Researcher: The target is a DUF4142 domain-containing protein from Bosea: MAQGTSANRMTPETTHAAETLETGDVALGTSKTALAKVNDAALKRFAEFEVAEQDTVAKVIKAASRMSEGAPEKLSADATAVIENFKSIPAGKEFDEAYIKTQVDGHTKLLEIQNTYLDQGKDVTNRSIAMLASGLIKEHLANLQAMRRG

The starting design is a 75-residue minibinder: SVAEEVESLLKEIVSILLKMSLSLDLERSGTTDPDEIRRLKRDRARRFERIVADDGDGVSPSLRRFAERLIAELQ

Predicted starting complex, target first:
């Protein structure tokens, strides 16, 4: 992870925003791919909602951080590789299972990002975002686990 | 304002999650029985109340009122 050379440039708030946006962008990219390739109806609906949700999450983070909403974001090489590797998986049962696993892994990481911020972050707005996000991410994980069993 | 924009966007996220979760519940159930559909909506609304309550001290009165209205509309 690249960090600035000054403590003033890497606050808990800027770290939280950057990590949430990057992790969310991976979820968005894989969900857009899944819309074209999943067979399971529940997974297709999950992907539809995930795209809408991650677009809105990005807006929340950018508004709270005063980031330009219109500026393109560059994904890290690692994040790009995750999405490209996912795109390479052929449609079918293996793709559907990989999508669930990718979403479980991504949301688990996203939850850790929220909890890390809540351990050290003091900004009222960012704390409210992280607290609500934590509850919503847990619900996503529950939904994903239910689909894995079903 | 920034605070108002953030709150409006949080309300949108909560609505998306609730709709998604209910849609998945209904697909997994496969039911067309109206009584069972109402039960699933009520169960999901109860889970949603817990998610908003677990926001701790940070849940704004406006967001809480929004959550209550959204739950009522699930009927």
């Amino acid at each position: 992870m690249a960090q600035g050379t000054s403590a003033n440039r890497m606050t808990p708030e800027t770290t939280h925003a950057a990590e949430t946006l990057e992790t969310g962008d991976v979820a968005l990219g894989t969900s857009k791919t899944a819309l074209a390739k999943v067979n399971d109806a529940a997974l297709k609906r999950f992907a539809e909602f995930e795209v809408a949700e991650q677009d809105t999450v990005a807006k929340v983070i950018k508004a709270a951080s005063r980031m330009s909403e219109g500026a393109p974001e560059k994904l890290s090489a690692d994040a790009t590789a995750v999405i490209e590797n996912f795109k390479s998986i052929p449609a079918g049962k293996e793709f559907d299972e990989a999508y669930i696993k990718t979403q479980v892994d991504g949301h688990t990481k996203l939850l850790e990002i929220q909890n890390t911020y809540l351990d050290q972050g003091k900004d009222v707005t960012n704390r409210s975002i992280a607290m609500l996000a934590s509850g919503l991410i847990k619900e996503h994980l529950a939904n994903l686990q239910a689909m894995r069993r079903g | 304002s920034v605070a108002e924009e953030v709150e409006s966007l949080l309300k949108e996220i909560v609505s998306i999650l609730l709709k998604m979760s209910l849609s998945l519940d209904l697909e997994r159930s496969g039911t067309t029985d109206p009584d069972e559909i109402r039960r699933l909506k009520r169960d999901r609304a109860r889970r949603f109340e817990r998610i908003v309550a677990d926001d701790g001290d940070g849940v704004s009165p406006s967001l809480r009122r929004f959550a209550e209205r959204l739950i009522a509309e699930l009927q």

How does it sit?

Modeller: The structures and binding effects are all model predictions, and experiments might show otherwise. The binder's first helix lies along the target's helices. Its Val6, Leu9 and Leu10 cover a patch around target Val60, Ile129 and Leu132, while its Met20 and Leu24 reach target Phe46. The second helix brings Arg44 and Arg47 to target Glu139, and Asp55 to target Met131.

Researcher: What does the substitution V6F do in the first round?

Modeller: Predicted binding is weaker. Binder Val6 rests against target Ala64, Thr125 and Ile129. Phenylalanine keeps these and adds target Val60, but neighbouring binder residues lose contacts, suggesting that the ring is too bulky to fit comfortably.

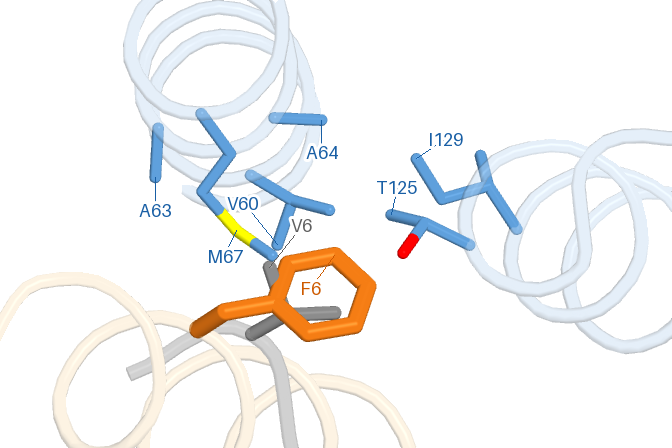
V6F near target Val60, Ala64, Thr125 and Ile129, with the old side chain gray, the new one orange and target residues blue. Here and below, any dashes link polar atoms that lie close in one sampled model; a bond that most other predictions lack is treated as absent in the text.

Researcher: And K19L, farther along that helix?

Modeller: Predicted affinity is about the same. Binder Lys19 lies against target Phe49, whereas leucine finds no lasting partner, so that contact seems dispensable. The starting design remains the current lead.

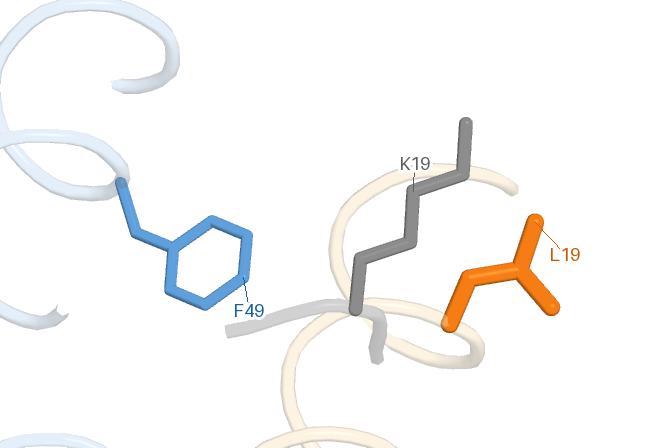
K19L beside target Phe49.

Researcher: What about L9A together with K19D?

Modeller: The pair is predicted to diminish binding. Binder Leu9 spans target Thr56, Lys59 and Val60, but alanine reaches only Val60, and the new aspartate just grazes target Phe49. Lost hydrophobic coverage is a plausible cause, though the two effects cannot be separated.

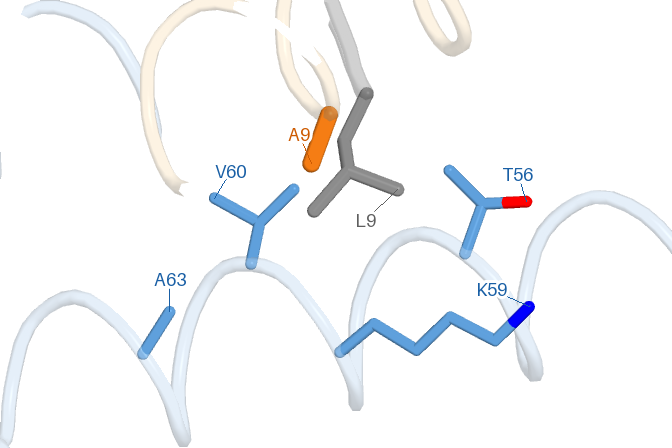
L9A with target Thr56, Lys59, Val60 and Ala63.

Researcher: How does E5Q fare?

Modeller: Predicted binding is essentially unchanged. Glutamate and glutamine both touch target Ala63 from the start of the first helix, so the charge appears to matter little.

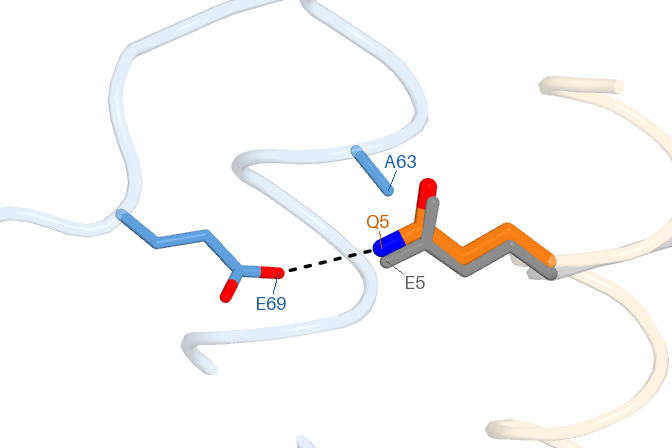
E5Q near target Ala63 and Glu69.

Researcher: And I13V, in the middle of that helix?

Modeller: It is computed to be neutral. The shorter valine lets go of target Glu53 but retains Thr56 and Val57, which may be all the packing needed here.

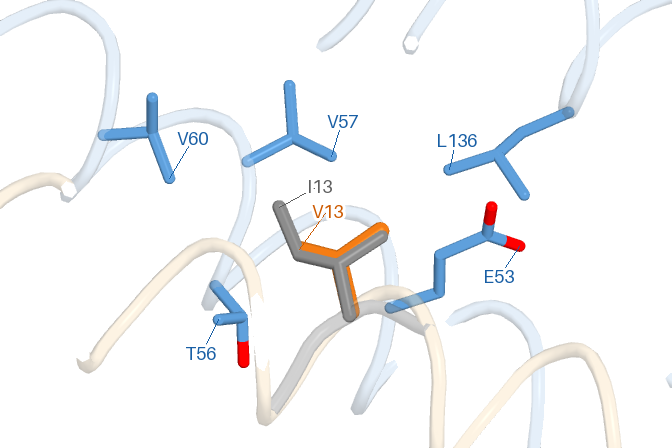
I13V among target Glu53, Thr56 and Val57.

Researcher: What if L9A comes with K19E?

Modeller: Predicted affinity is lower. Glutamate preserves the contact with target Phe49, while alanine again gives up target Thr56 and Lys59. That points toward the missing leucine, but both pairs also put a negative charge at binder position 19, so L9A is never isolated. The starting design is still the current lead.

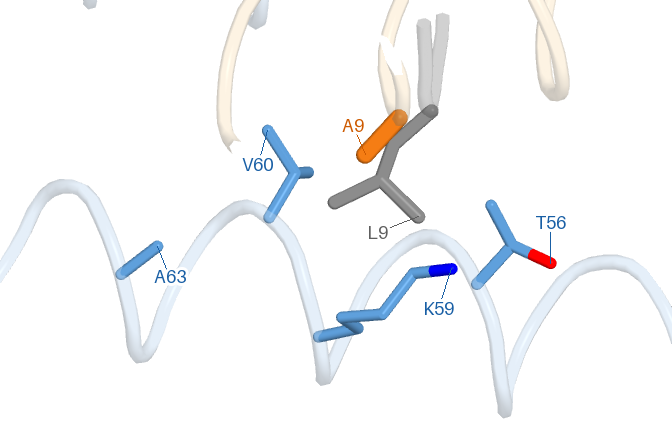
L9A facing target Thr56, Lys59 and Val60.

Researcher: What happens with D55I, on the second helix?

Modeller: Predicted binding is much stronger, and this becomes the current lead. Binder Asp55 touches target Met131 and hydrogen-bonds to the backbone of Leu132. Isoleucine trades that bond for packing across target Met131, Leu132 and Gly135. This nonpolar surface probably suits a hydrocarbon side chain far better than a carboxylate, which is costly to strip of water.

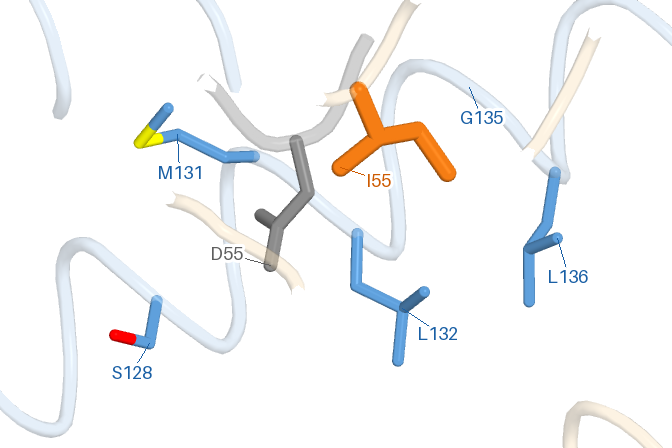
D55I against target Met131, Leu132 and Gly135.

Researcher: With Ile55 in place, what does L10M do?

Modeller: Predicted affinity holds level, so leucine stays. Both side chains meet target Ile129 and Leu132, with methionine exchanging target Val60 for Ser128. Either hydrophobic chain seems to fill the space adequately.

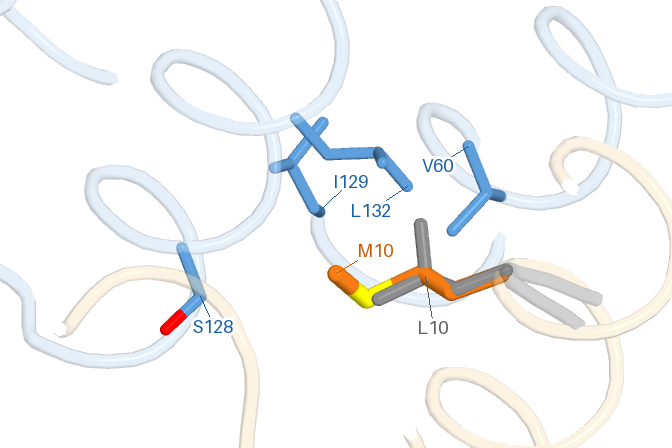
L10M among target Val60, Ser128, Ile129 and Leu132.

Researcher: And V2D, at the binder's amino terminus?

Modeller: It is computed to be unfavorable. Binder Val2 only brushes target Ala63, whereas aspartate forms a salt bridge with target Arg66 and touches Met67. Binder Ile13 loses target Glu53, but that also happens in neutral rounds, so the contacts do not explain this result.

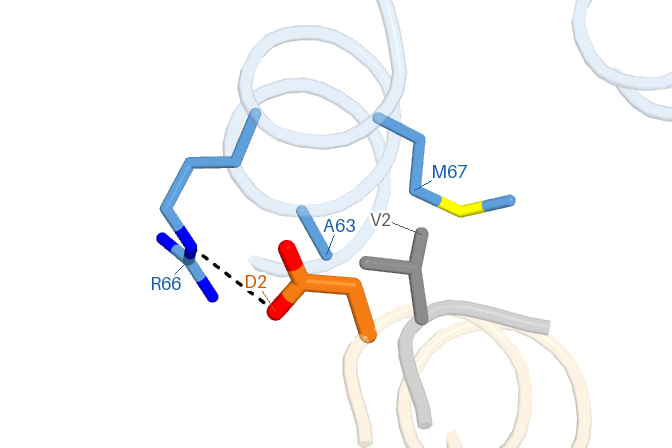
V2D near target Ala63, Arg66 and Met67.

Researcher: How about M20S with S21R?

Modeller: Together they weaken predicted binding. Binder Met20 nestles among target Phe46, Phe49 and His140, while serine scarcely reaches Phe49. At binder position 21, a hydrogen bond to target Asn143 gives way to a salt bridge with Glu53, packing against Glu139 and a hydrogen bond to His140. The whole binder also shifts. Lost aromatic packing, the arginine's bulk or both could be responsible.

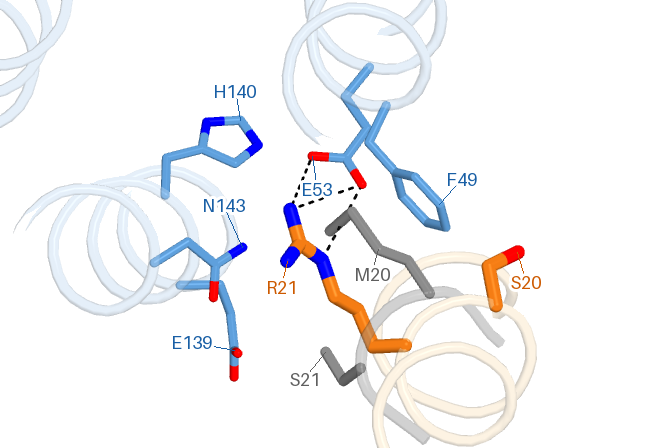
M20S and S21R near target Phe49, Glu53, Glu139 and His140, with the old binder overlaid on the new pose.

Researcher: What does L17S do?

Modeller: It is predicted to boost binding and joins D55I in the current lead. Binder Leu17, on the first helix, contacts target Leu136, Glu139 and His140, and serine keeps only Leu136. Meanwhile, binder Phe48 gains contact with target Leu136, and binder Val59 with target Ser128. A small polar residue may suit this partly polar spot and let the rest of the binder settle.

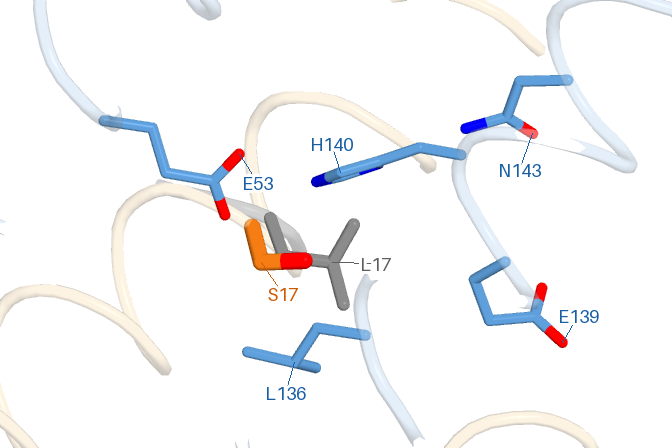
L17S beside target Leu136, Glu139 and His140.

Researcher: And R44L combined with V59I?

Modeller: Predicted affinity is higher, so both are carried forward. On the second helix, leucine gives up the arginine's salt bridge to target Glu139. In the binder's loop, Ile59 only skims target Ser128 and Leu132, where valine rests on Ser128. Elsewhere, binder Ser17 gains hydrogen bonds to target Glu53 and His140, and binder Ser21 to target Glu139. The benefit may therefore be indirect, and neither substitution can be credited alone.

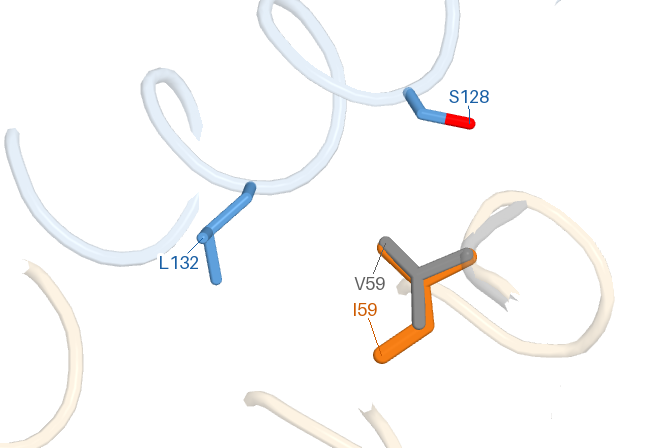
V59I near target Ser128 and Leu132.

Researcher: What about S23A on that design?

Modeller: Computed binding hardly moves, and serine stays. Either residue touches target Phe49 from the first helix, so the hydroxyl appears unnecessary.

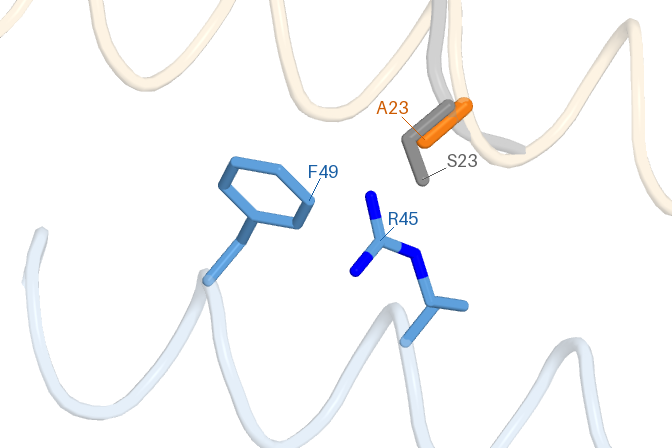
S23A beside target Arg45 and Phe49.

Researcher: How do I16E and F48L fare together?

Modeller: Predicted binding is weaker. Binder Ile16 lies on target Ala52 and Glu53, and glutamate loses both, perhaps repelled by Glu53. On the second helix, Leu48 fails to keep the phenylalanine's hold on target Leu136 and Glu139. Binder Ser17 also loses its hydrogen bonds. Either substitution could account for the decline.

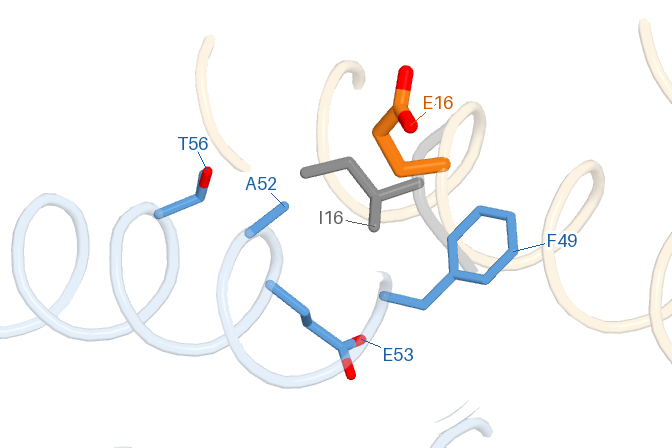
I16E near target Phe49, Ala52 and Glu53.

Researcher: And L10Y with R28N?

Modeller: The combination is computed to be unfavorable. Tyrosine retains the leucine's contacts with target Val60, Ile129 and Leu132 and adds a hydrogen bond to the Ile129 backbone, but binder Val6 loses target Val60. At the helix's far end, binder Asn28 gives up the arginine's contact with target Ala146. Crowding by the ring is possible, though the loss at the far end could matter too.

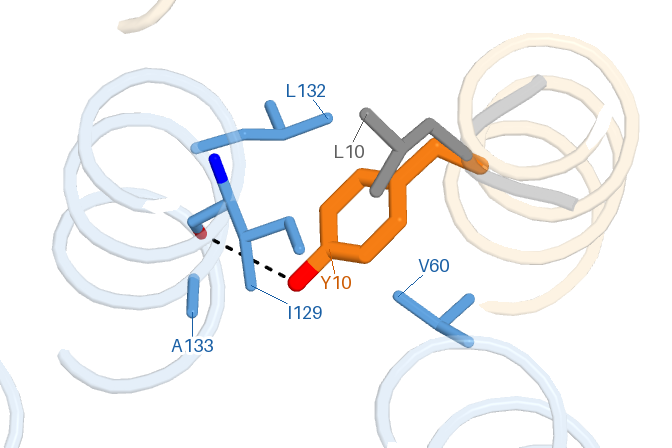
L10Y among target Val60, Ile129 and Leu132.

Researcher: What does M20R do?

Modeller: Predicted affinity is similar, so methionine is retained. Arginine keeps the packing against target Phe46, Phe49 and His140 and adds salt bridges to Glu50 and Glu53. Its long stem probably stands in for methionine, while the cost of burying a charge may cancel what the bridges offer.

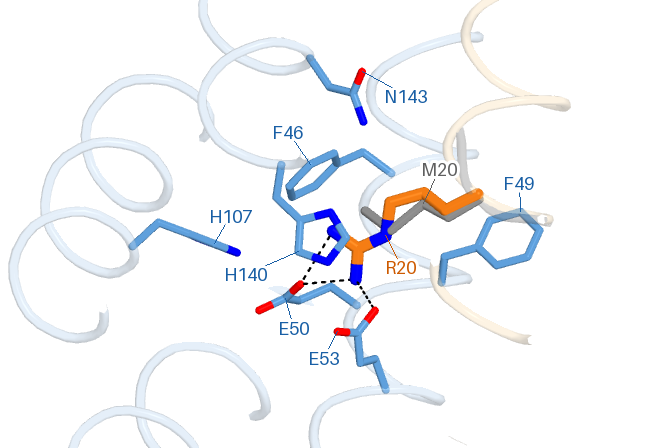
M20R with target Phe46, Phe49, Glu50, Glu53 and His140.

Researcher: And I13Y?

Modeller: There is no clear change in predicted binding, and the current lead stands. Tyrosine keeps target Val57, leaves Thr56 and reaches Glu53, Ala133 and Leu136, while binder Val6 and Leu24 lose some packing. With valine also tolerated earlier, this position seems to accept a range of sizes.

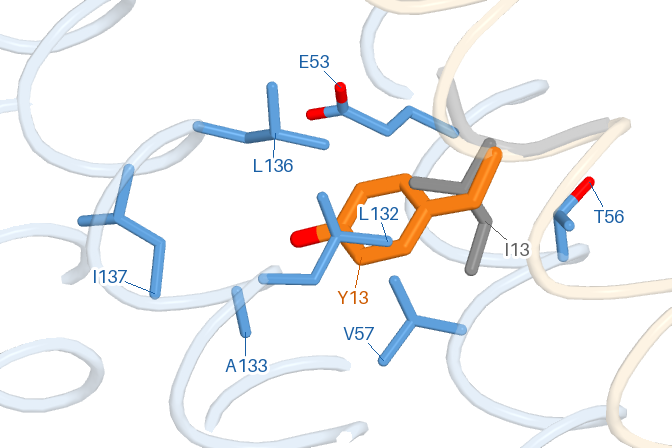
I13Y among target Glu53, Thr56, Val57, Ala133 and Leu136.

Researcher: Which design ranks best overall?

Modeller: The one carrying L17S, R44L, D55I and V59I, which has a confidently modelled interface and much stronger predicted binding than the start: SVAEEVESLLKEIVSISLKMSLSLDLERSGTTDPDEIRRLKRDLARRFERIVADIGDGISPSLRRFAERLIAELQ

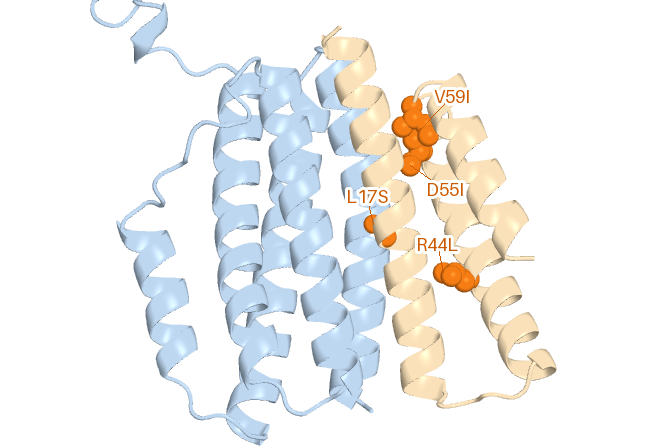
The final complex, with the target pale blue, the binder pale orange and the side chains changed by L17S, R44L, D55I and V59I as orange spheres.

Researcher: So what does this target want from a binder?

Modeller: Above all, the predictions favor a hydrophobic side chain such as isoleucine at binder position 55, against target Met131 and Leu132. They also favor moderately sized nonpolar residues at binder positions 6, 9 and 10, around target Val60 and Ile129, and a long chain at position 20 against target Phe46 and Phe49.

Near target Glu53, Glu139 and His140, they prefer small hydrogen-bonding residues, as in binder Ser17 and Ser21, flanked by packing from binder Ile16 and Phe48. The evidence for binder Leu9, Ile16, Ser21, Phe48, Leu44 and Ile59 comes only from paired substitutions. Binder positions 5, 13 and 23 look tolerant.

The predictions argue against phenylalanine at binder position 6 and aspartate at 2 and, less directly, against tyrosine at 10, short side chains at 9 or 20, and acids at 16 or 19. Extra salt bridges alone are no reason to expect stronger binding to this target.